Biochemist: A loop tryptophan stands out in this site on the alkyl hydroperoxide reductase subunit C/thiol specific antioxidant domain-containing protein from Nonlabens spongiae.

The target sequence is: MFFFNINKFEELRAEIEAKDKIILTAETFSLTRLDGEEVSVNLHKRDTLLLNFWATWCKPCIEEMLVDDQTSKSKYYISLESLETIKGFMRKHPNINVDTYRLDSIELPFEPKKIPFYPYHLKIYDGKIVK

The starting 94-residue minibinder is: NEIEYFLEIEASVIEDDDGNRHMILDIAPFARDENGEEEQLEESLSFKFDLNDPEGLKEFVYILRIALKKAGAINRQEIIEFFVKAYEEAKAEQ

This is the structural model for those sequences.
């Protein structure tokens, strides 16, 4: 039997993240659209930028994407999987209405070059991680 | 008190397009009422461990230990041993 409350779950997330603190290392970076075209993203905009990392194996990520109607211009859903894997997944899930992008893990605009857990959300304003 | 709070921990195996196998660990906080109806309280956390990575089991156990500690589980070692066995069985099938 164990005690649990919501503050303990936030502490779990925080402890995992604290092992390697994420530090932005780039001013811009490029995302790949599903059609193969590249899009440049500027981290130093004075507008809130949301980077939402997902993966095809991440059930909670998919649940989030299913309910998002994507009204924000500065929100990017990013997967580190191959473009073929992402495209195949999106074809099988036509009810997902968000745009998604591929990024190679070595091209992540921060160190360390990994995602600590999924889903992982970064909010960036004027070159700084906020909140 | 009628509400029971618990942590759900689930492990599964997936295979990527290259045939490489991975262990997926999902961790989520739940509440259960007196009628047995369950509600997820917050967004789950998901982790992937490459079964070919020699450090993979160490990372898997590290995450499990933190989760079980935060959940206040008193039988943590027994639960860890259960998941370690599953991890090693999945690795051996490669």
């Amino acid at each position: 039997m164990f005690f649990f409350n919501i503050n303990k779950f936030e502490e779990l997330r925080a402890e995992i993240e604290a092992k390697d603190k994420i530090i932005l290392t780039a001013e811009t970076f490029s995302l790949t659209r599903l059609d193969g075209e590249e899009v440049s993203v500027n981290l130093h905009k004075r507008d809130t930028l949301l980077l939402n990392f997902w993966a095809t194996w991440c059930k909670p990520c998919i649940e989030e994407m299913l309910v998002d109607d994507q009204t924000s211009k500065s929100k990017y859903y990013i997967s580190l999987e191959s473009l073929e894997t992402i495209k195949g997944f999106m074809r099988k899930h036509p009810n997902i209405n968000v745009d998604t992008y591929r990024l190679d893990s070595i091209e992540l605009p921060f160190e360390p070059k990994k995602i600590p857990f999924y889903p992982y959300h970064l909010k960036i304003y004027d070159g700084k991680i906020v909140k | 008190n009628e509400i029971e709070y618990f942590l759900e921990i689930e492990a599964s195996v997936i295979e990527d397009d290259d045939g490489n196998r991975h262990m997926i660990l999902d961790i989520a906080p739940f509440a259960r009422d007196e009628n047995g109806e369950e509600e997820q309280l917050e967004e789950s956390l998901s982790f992937k461990f490459d079964l070919n990575d020699p450090e993979g089991l160490k990372e898997f156990v590290y995450i499990l230990r933190i989760a079980l500690k935060k959940a206040g589980a008193i039988n943590r070692q027994e639960i860890i041993e259960f998941f370690v066995k599953a991890y090693e069985e999945a690795k051996a099938e490669q």

How do they meet?

Structural biologist: All the structures and outcomes here are computed, with no affinity measurements behind them. That tryptophan, target Trp57, touches binder Ile14, Ile24 and Lys48. The binder's fourth strand hydrogen-bonds to the backbone of target Tyr118, while its first helix lies against target Leu12 and Ile16. Each variant is compared with the reference, the best design so far.

Biochemist: What does Glu43→Asp/Phe47→Tyr do to the binder?

Structural biologist: It is expected to be a much weaker binder. Loop residue Glu43 originally touches target Pro119, and Phe47, on the fourth strand, rests against target Ile16 and Phe117. Tyrosine's hydroxyl may suit that greasy patch poorly, but the variant has no reliable placement from which to judge.

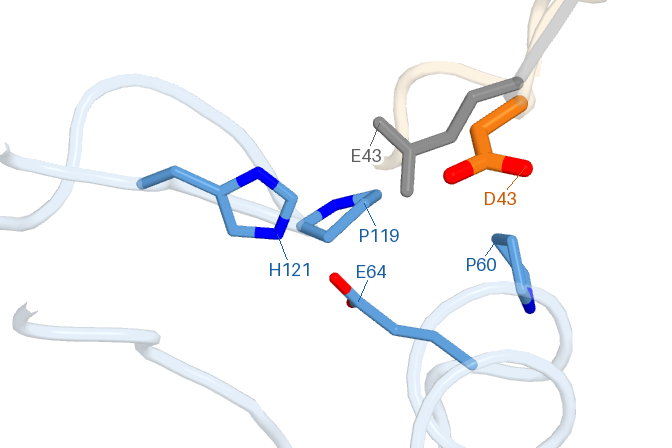
Glu43→Asp near target Glu64 and Pro119, with the old side chain gray, the new one orange and target residues blue. Throughout, dashed lines are the polar contacts of just the one model drawn; the text goes by what most predictions agree on, which may be fewer bonds.

Biochemist: And Phe6→His/Ala28→Val, on the first two strands?

Structural biologist: That is computed to be highly unfavorable. Phe6 only grazes target Phe2, and Ala28 target Phe9. His6 settles against target Phe3, while Val28 finds no lasting partner. Binder Glu42 also loses its salt bridge to target Arg13, so the cost may be indirect.

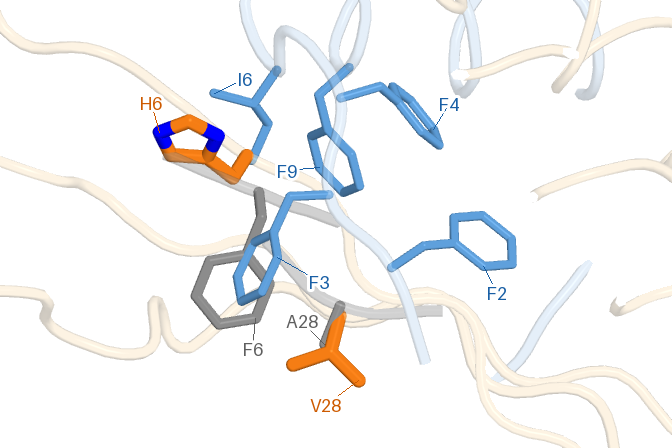
Phe6→His/Ala28→Val with target Phe2, Phe3 and Phe9.

Biochemist: How about Ser44→Ala/Ile66→Leu?

Structural biologist: This pair is predicted to boost binding and becomes the reference. Loop position 44 still touches target Pro60, and position 66, on the first helix, still meets target Leu12 and Glu15. Unchanged partners explain little. Alanine may suit the nonpolar proline, and leucine generally favors helices more than isoleucine does, but either swap could be responsible.

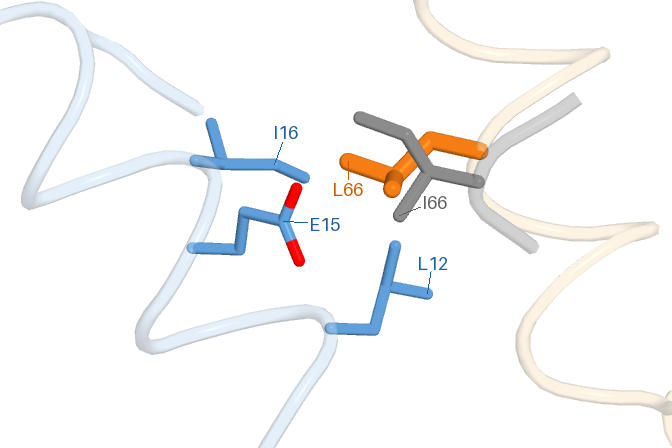
Ile66→Leu beside target Leu12, Glu15 and Ile16.

Biochemist: What comes of adding Ile27→Val/Leu45→Met?

Structural biologist: The variant is superior by the score, and both swaps carry forward. Position 27, on the second strand, skims target Phe9 and Leu12 either way. In the outgoing reference, Leu45 on the fourth strand contacts target Phe9 and Phe117; Met45 also reaches Leu12, Arg13 and Ile16. Its flexible chain plausibly fills the hollow more fully, though Val27 may contribute.

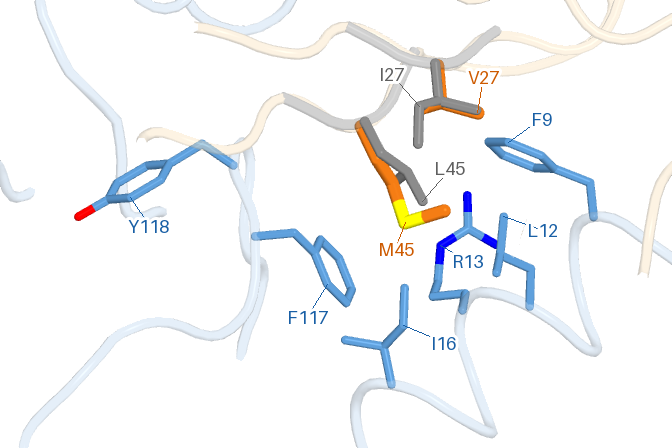
Ile27→Val/Leu45→Met among target Phe9, Leu12, Arg13, Ile16 and Phe117.

Biochemist: Suppose the first helix takes Phe60→Tyr/Ala71→Asp?

Structural biologist: That is predicted to diminish binding. Neither ring at 60 steadily touches the target. Ala71 brushes target Phe2, Phe3 and Phe4, whereas Asp71 forms a salt bridge with target Lys8. The new bridge may not offset losses elsewhere, including binder Leu7 against target Phe4.

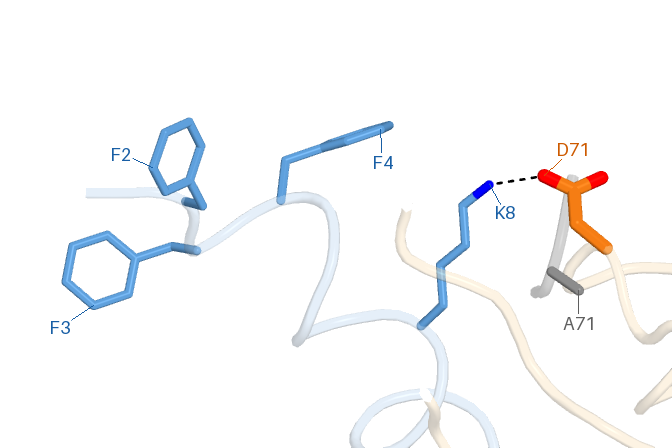
Ala71→Asp near target Phe2, Phe3, Phe4 and Lys8.

Biochemist: What about the loop swaps Glu42→Phe/Glu43→Asp?

Structural biologist: They are far inferior by the score. Phe42 keeps the glutamate's contacts with target Ile6 and Phe9 and avoids the like charge of target Glu10, but forfeits the salt bridge to target Arg13. Asp43 leaves target Pro119 and makes a backbone hydrogen bond with that arginine, perhaps a poor substitute.

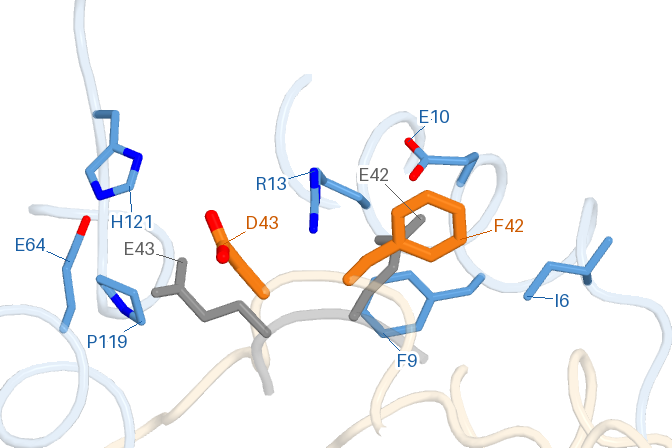
Glu42→Phe/Glu43→Asp with target Phe9, Glu10, Arg13 and Pro119.

Biochemist: Where does Gln40→Glu/Ala86→Ile land?

Structural biologist: It is expected to be a weaker binder. These positions, on the third strand and second helix, have no steady target partners before or after, so contacts don't explain it.

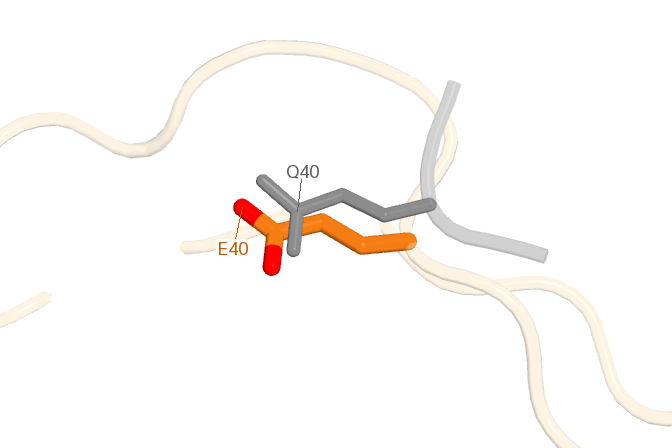
Gln40→Glu, with no target residue near enough to draw.

Biochemist: And Glu43→Gly/Ala71→Asp?

Structural biologist: The combination is computed to be unfavorable. Gly43 exchanges target Pro119 for a backbone hydrogen bond with target Arg13, and Asp71 now lies against target Phe2 and Phe3. Binder Glu42 comes away from target Ile6 and Phe9. A looser loop could outweigh removing the charge near target Glu64.

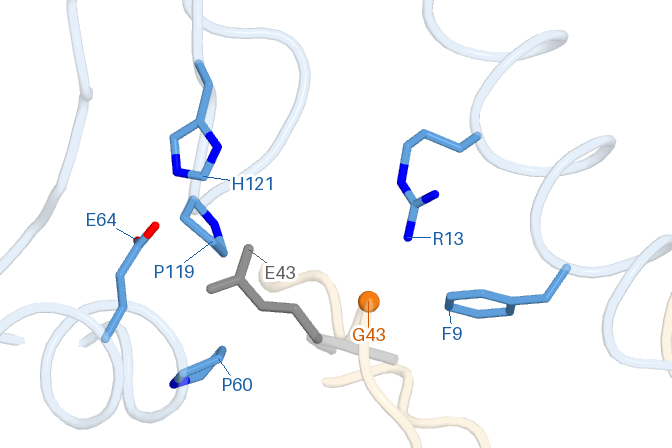
Glu43→Gly near target Arg13, Glu64 and Pro119.

Biochemist: How does Phe6→Tyr/Ala71→Glu fare?

Structural biologist: It is inferior by the score. Both positions give up their faint contact with the target's N-terminal phenylalanines, and binder Ala67 loses target Leu12. That aromatic stretch may offer little to more polar side chains.

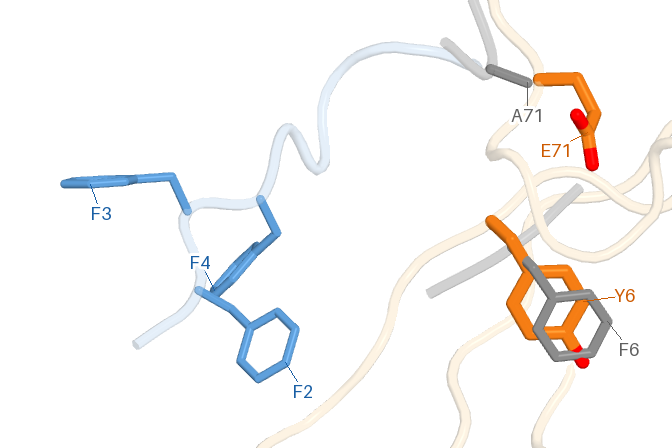
Phe6→Tyr/Ala71→Glu near target Phe2, Phe3 and Phe4.

Biochemist: What happens with Ala67→Pro/Ala73→Glu?

Structural biologist: They are predicted to diminish binding sharply. Ala67 on the first helix loses target Leu12, Ala73 in the following loop loses target Phe2, and the binder shifts position. Proline lacks the backbone hydrogen a helix needs, so distortion is plausible, as is a mismatch between glutamate and the aromatic ring.

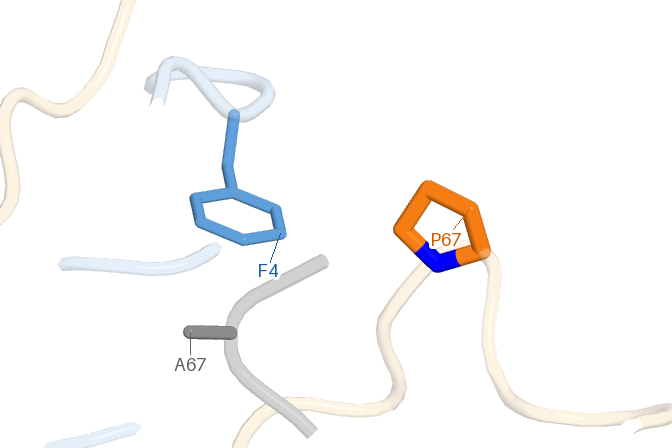
Ala67→Pro near target Phe4, with the old binder overlaid on the new pose.

Biochemist: And the aromatic pair Ile24→Phe/Lys70→Trp?

Structural biologist: Expect a much weaker binder from the model. Position 24, on the second strand, stays against target Trp57. On the first helix, Lys70 forms salt bridges with target Glu11 and Glu15. Trp70 hydrogen-bonds to that Glu15 and reaches target Lys8, but cannot pair charges, which probably matters on this acidic face.

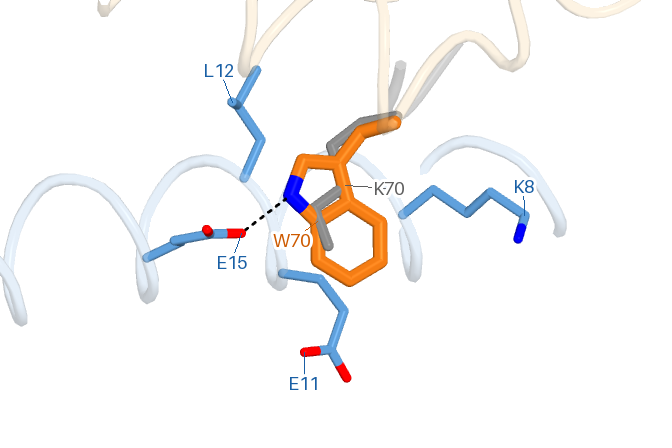
Lys70→Trp with target Lys8, Glu11, Leu12 and Glu15.

Biochemist: What follows from Met45→Ala/Leu66→Phe?

Structural biologist: The result is computed to be very unfavorable. Ala45 only brushes target Phe9, Arg13 and Tyr118, abandoning methionine's contacts with target Leu12, Ile16 and Phe117. Phe66 adds target Glu11 to its partners, and the binder moves. An emptied hollow seems likely, though the bulkier ring could also displace the helix.

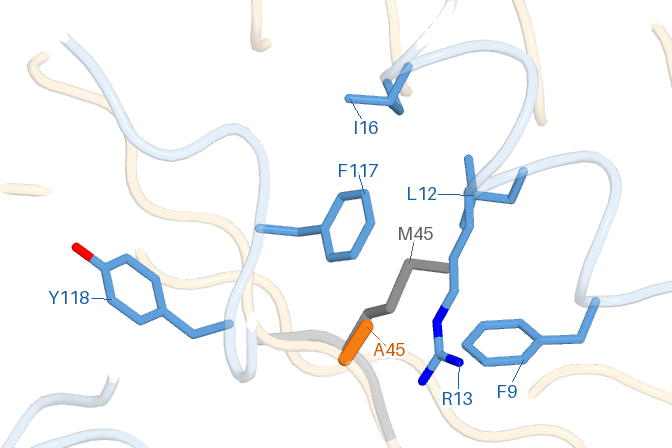
Met45→Ala among target Phe9, Leu12, Ile16 and Phe117.

Biochemist: How about Glu10→Lys/Ile14→Leu, on the first strand?

Structural biologist: That is predicted to diminish binding. Glu10 lies at the fringe of target Lys59, and Lys10 loses the contact, possibly through repulsion. Leu14 still meets target Trp57, but binder Asp17 loses its hydrogen bond to target Thr85.

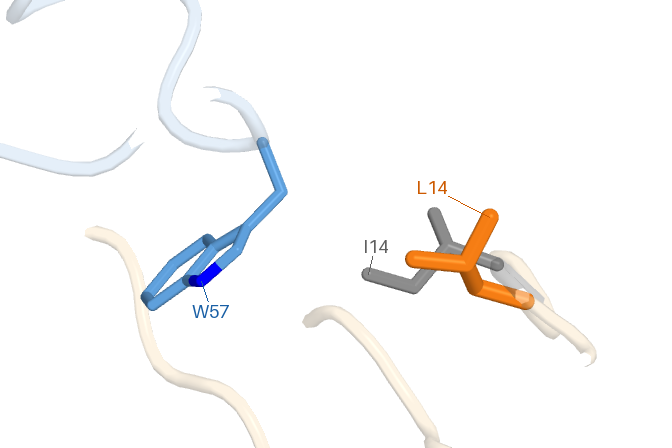
Ile14→Leu beside target Trp57.

Biochemist: And Leu7→Phe/Phe47→Gly?

Structural biologist: This variant is far inferior by the score. On the first strand, Phe7 keeps target Phe9 and trades target Phe4 for Leu12. Gly47 has no side chain to cover target Ile16 and Phe117, and glycine tends to destabilize strands, making it the likelier cause.

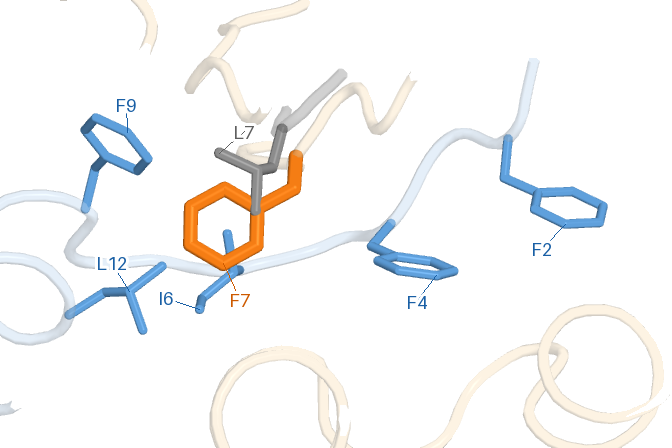
Leu7→Phe with target Phe4, Phe9 and Leu12.

Biochemist: What does Ala67→Gln/Ala71→Val do?

Structural biologist: It is expected to be a far weaker binder. Gln67 retains target Leu12 and Val71 engages target Phe4, yet binder Ile63 loses target Ile16. Larger side chains may prop the helix away from the target.

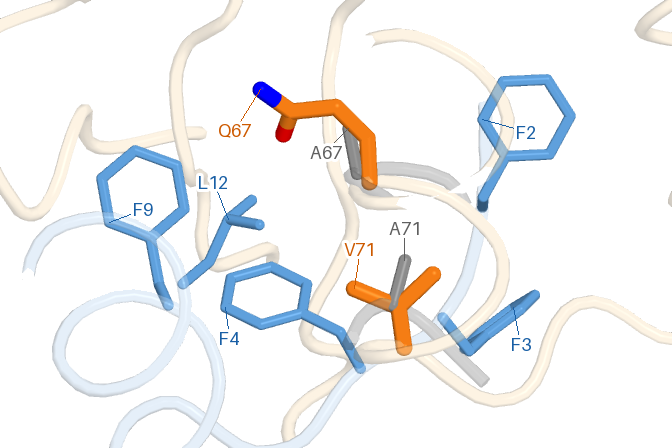
Ala67→Gln/Ala71→Val near target Phe4, Phe9 and Leu12.

Biochemist: And Glu10→Lys/Ile63→Met?

Structural biologist: These swaps are computed to be unfavorable. Lys10 again loses target Lys59, while Met63, on the first helix, holds on to target Ile16. Binder Ile14 slips off target Trp57 and the hydrogen bond to target Thr85 disappears again. The shared lysine is a suspect, but never appears alone.

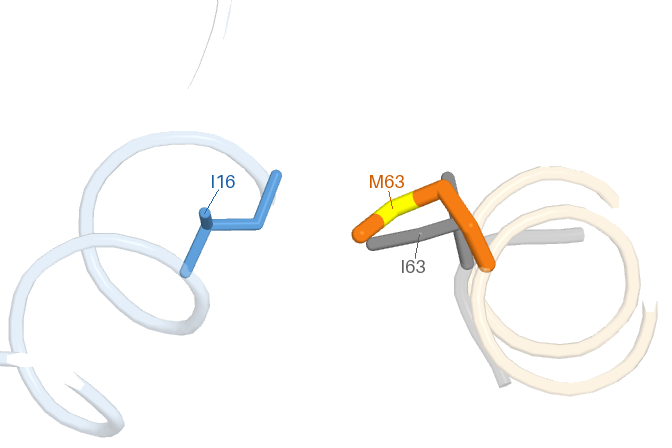
Ile63→Met beside target Ile16.

Biochemist: What about Met45→Trp/Lys48→Glu, on the fourth strand?

Structural biologist: They are predicted to diminish binding greatly. Trp45 keeps most of methionine's partners but loses target Phe9; its rigid rings may fit the hollow badly. Glu48 still lies against target Trp57, although a negative charge generally suits an aromatic face less well than lysine's positive one.

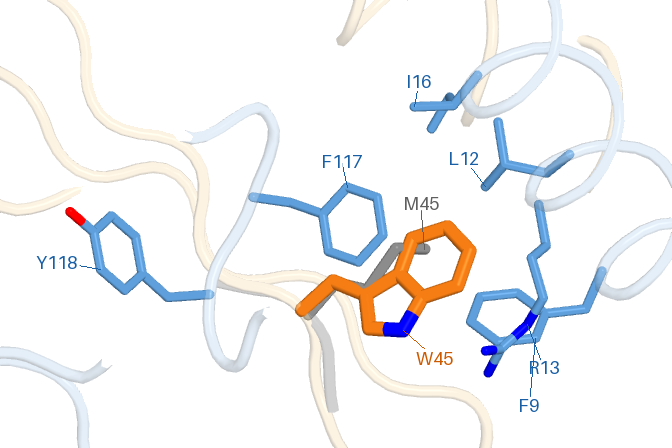
Met45→Trp among target Phe9, Leu12, Ile16 and Phe117.

Biochemist: And Phe47→Arg/Ala67→Gln?

Structural biologist: That is computed to be strongly unfavorable. Arg47 leaves target Ile16 and Phe117, hydrogen-bonds to the backbone of target Pro116, and approaches the like charge of target Lys114. Gln67 still touches target Leu12. Lost nonpolar packing is a plausible cause, though glutamine may share the blame.

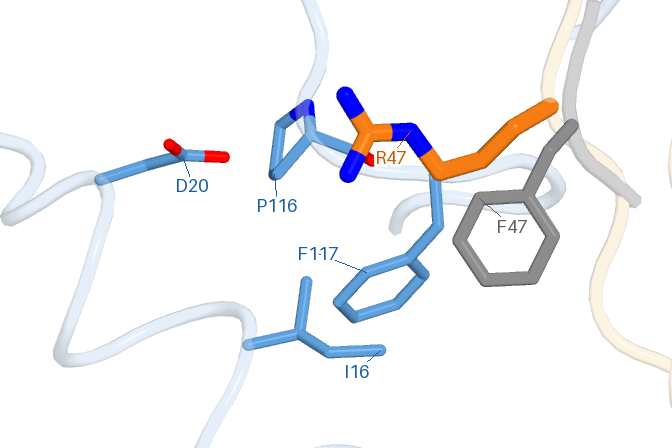
Phe47→Arg near target Ile16, Pro116 and Phe117.

Biochemist: Which design comes out best overall?

Structural biologist: The one carrying Ile27→Val/Ser44→Ala/Leu45→Met/Ile66→Leu. It is expected to be a much stronger binder than the start, and its interface is modelled with confidence.

Its sequence is: NEIEYFLEIEASVIEDDDGNRHMILDVAPFARDENGEEEQLEEAMSFKFDLNDPEGLKEFVYILRLALKKAGAINRQEIIEFFVKAYEEAKAEQ

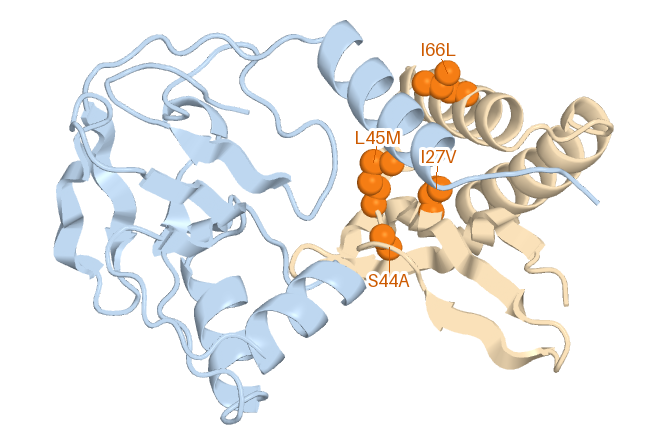
The final complex, with the target pale blue, the binder pale orange and the changed side chains as orange spheres.

Biochemist: So what does this target want from a binder?

Structural biologist: The predictions favor close nonpolar packing over target Phe9, Leu12, Ile16 and Phe117. On the binder, that means flexible methionine at 45, phenylalanine at 47, aliphatic chains at 7, 63 and 66, and small alanines at 44, 67 and 71. Binder Ser46 pairs with the backbone of target Tyr118, while binder Ile14, Ile24 and Lys48 cover target Trp57. At the rim, they favor binder Glu42 opposite target Arg13, and binder Lys70 opposite target Glu11 and Glu15.

Because the swaps come in pairs, individual preferences remain inferences. Still, the predictions argue against emptying or overfilling position 45, replacing the ring at 47, shortening Glu43, putting proline or larger side chains at 67 and 71, and trading the rim's salt bridges for aromatic bulk.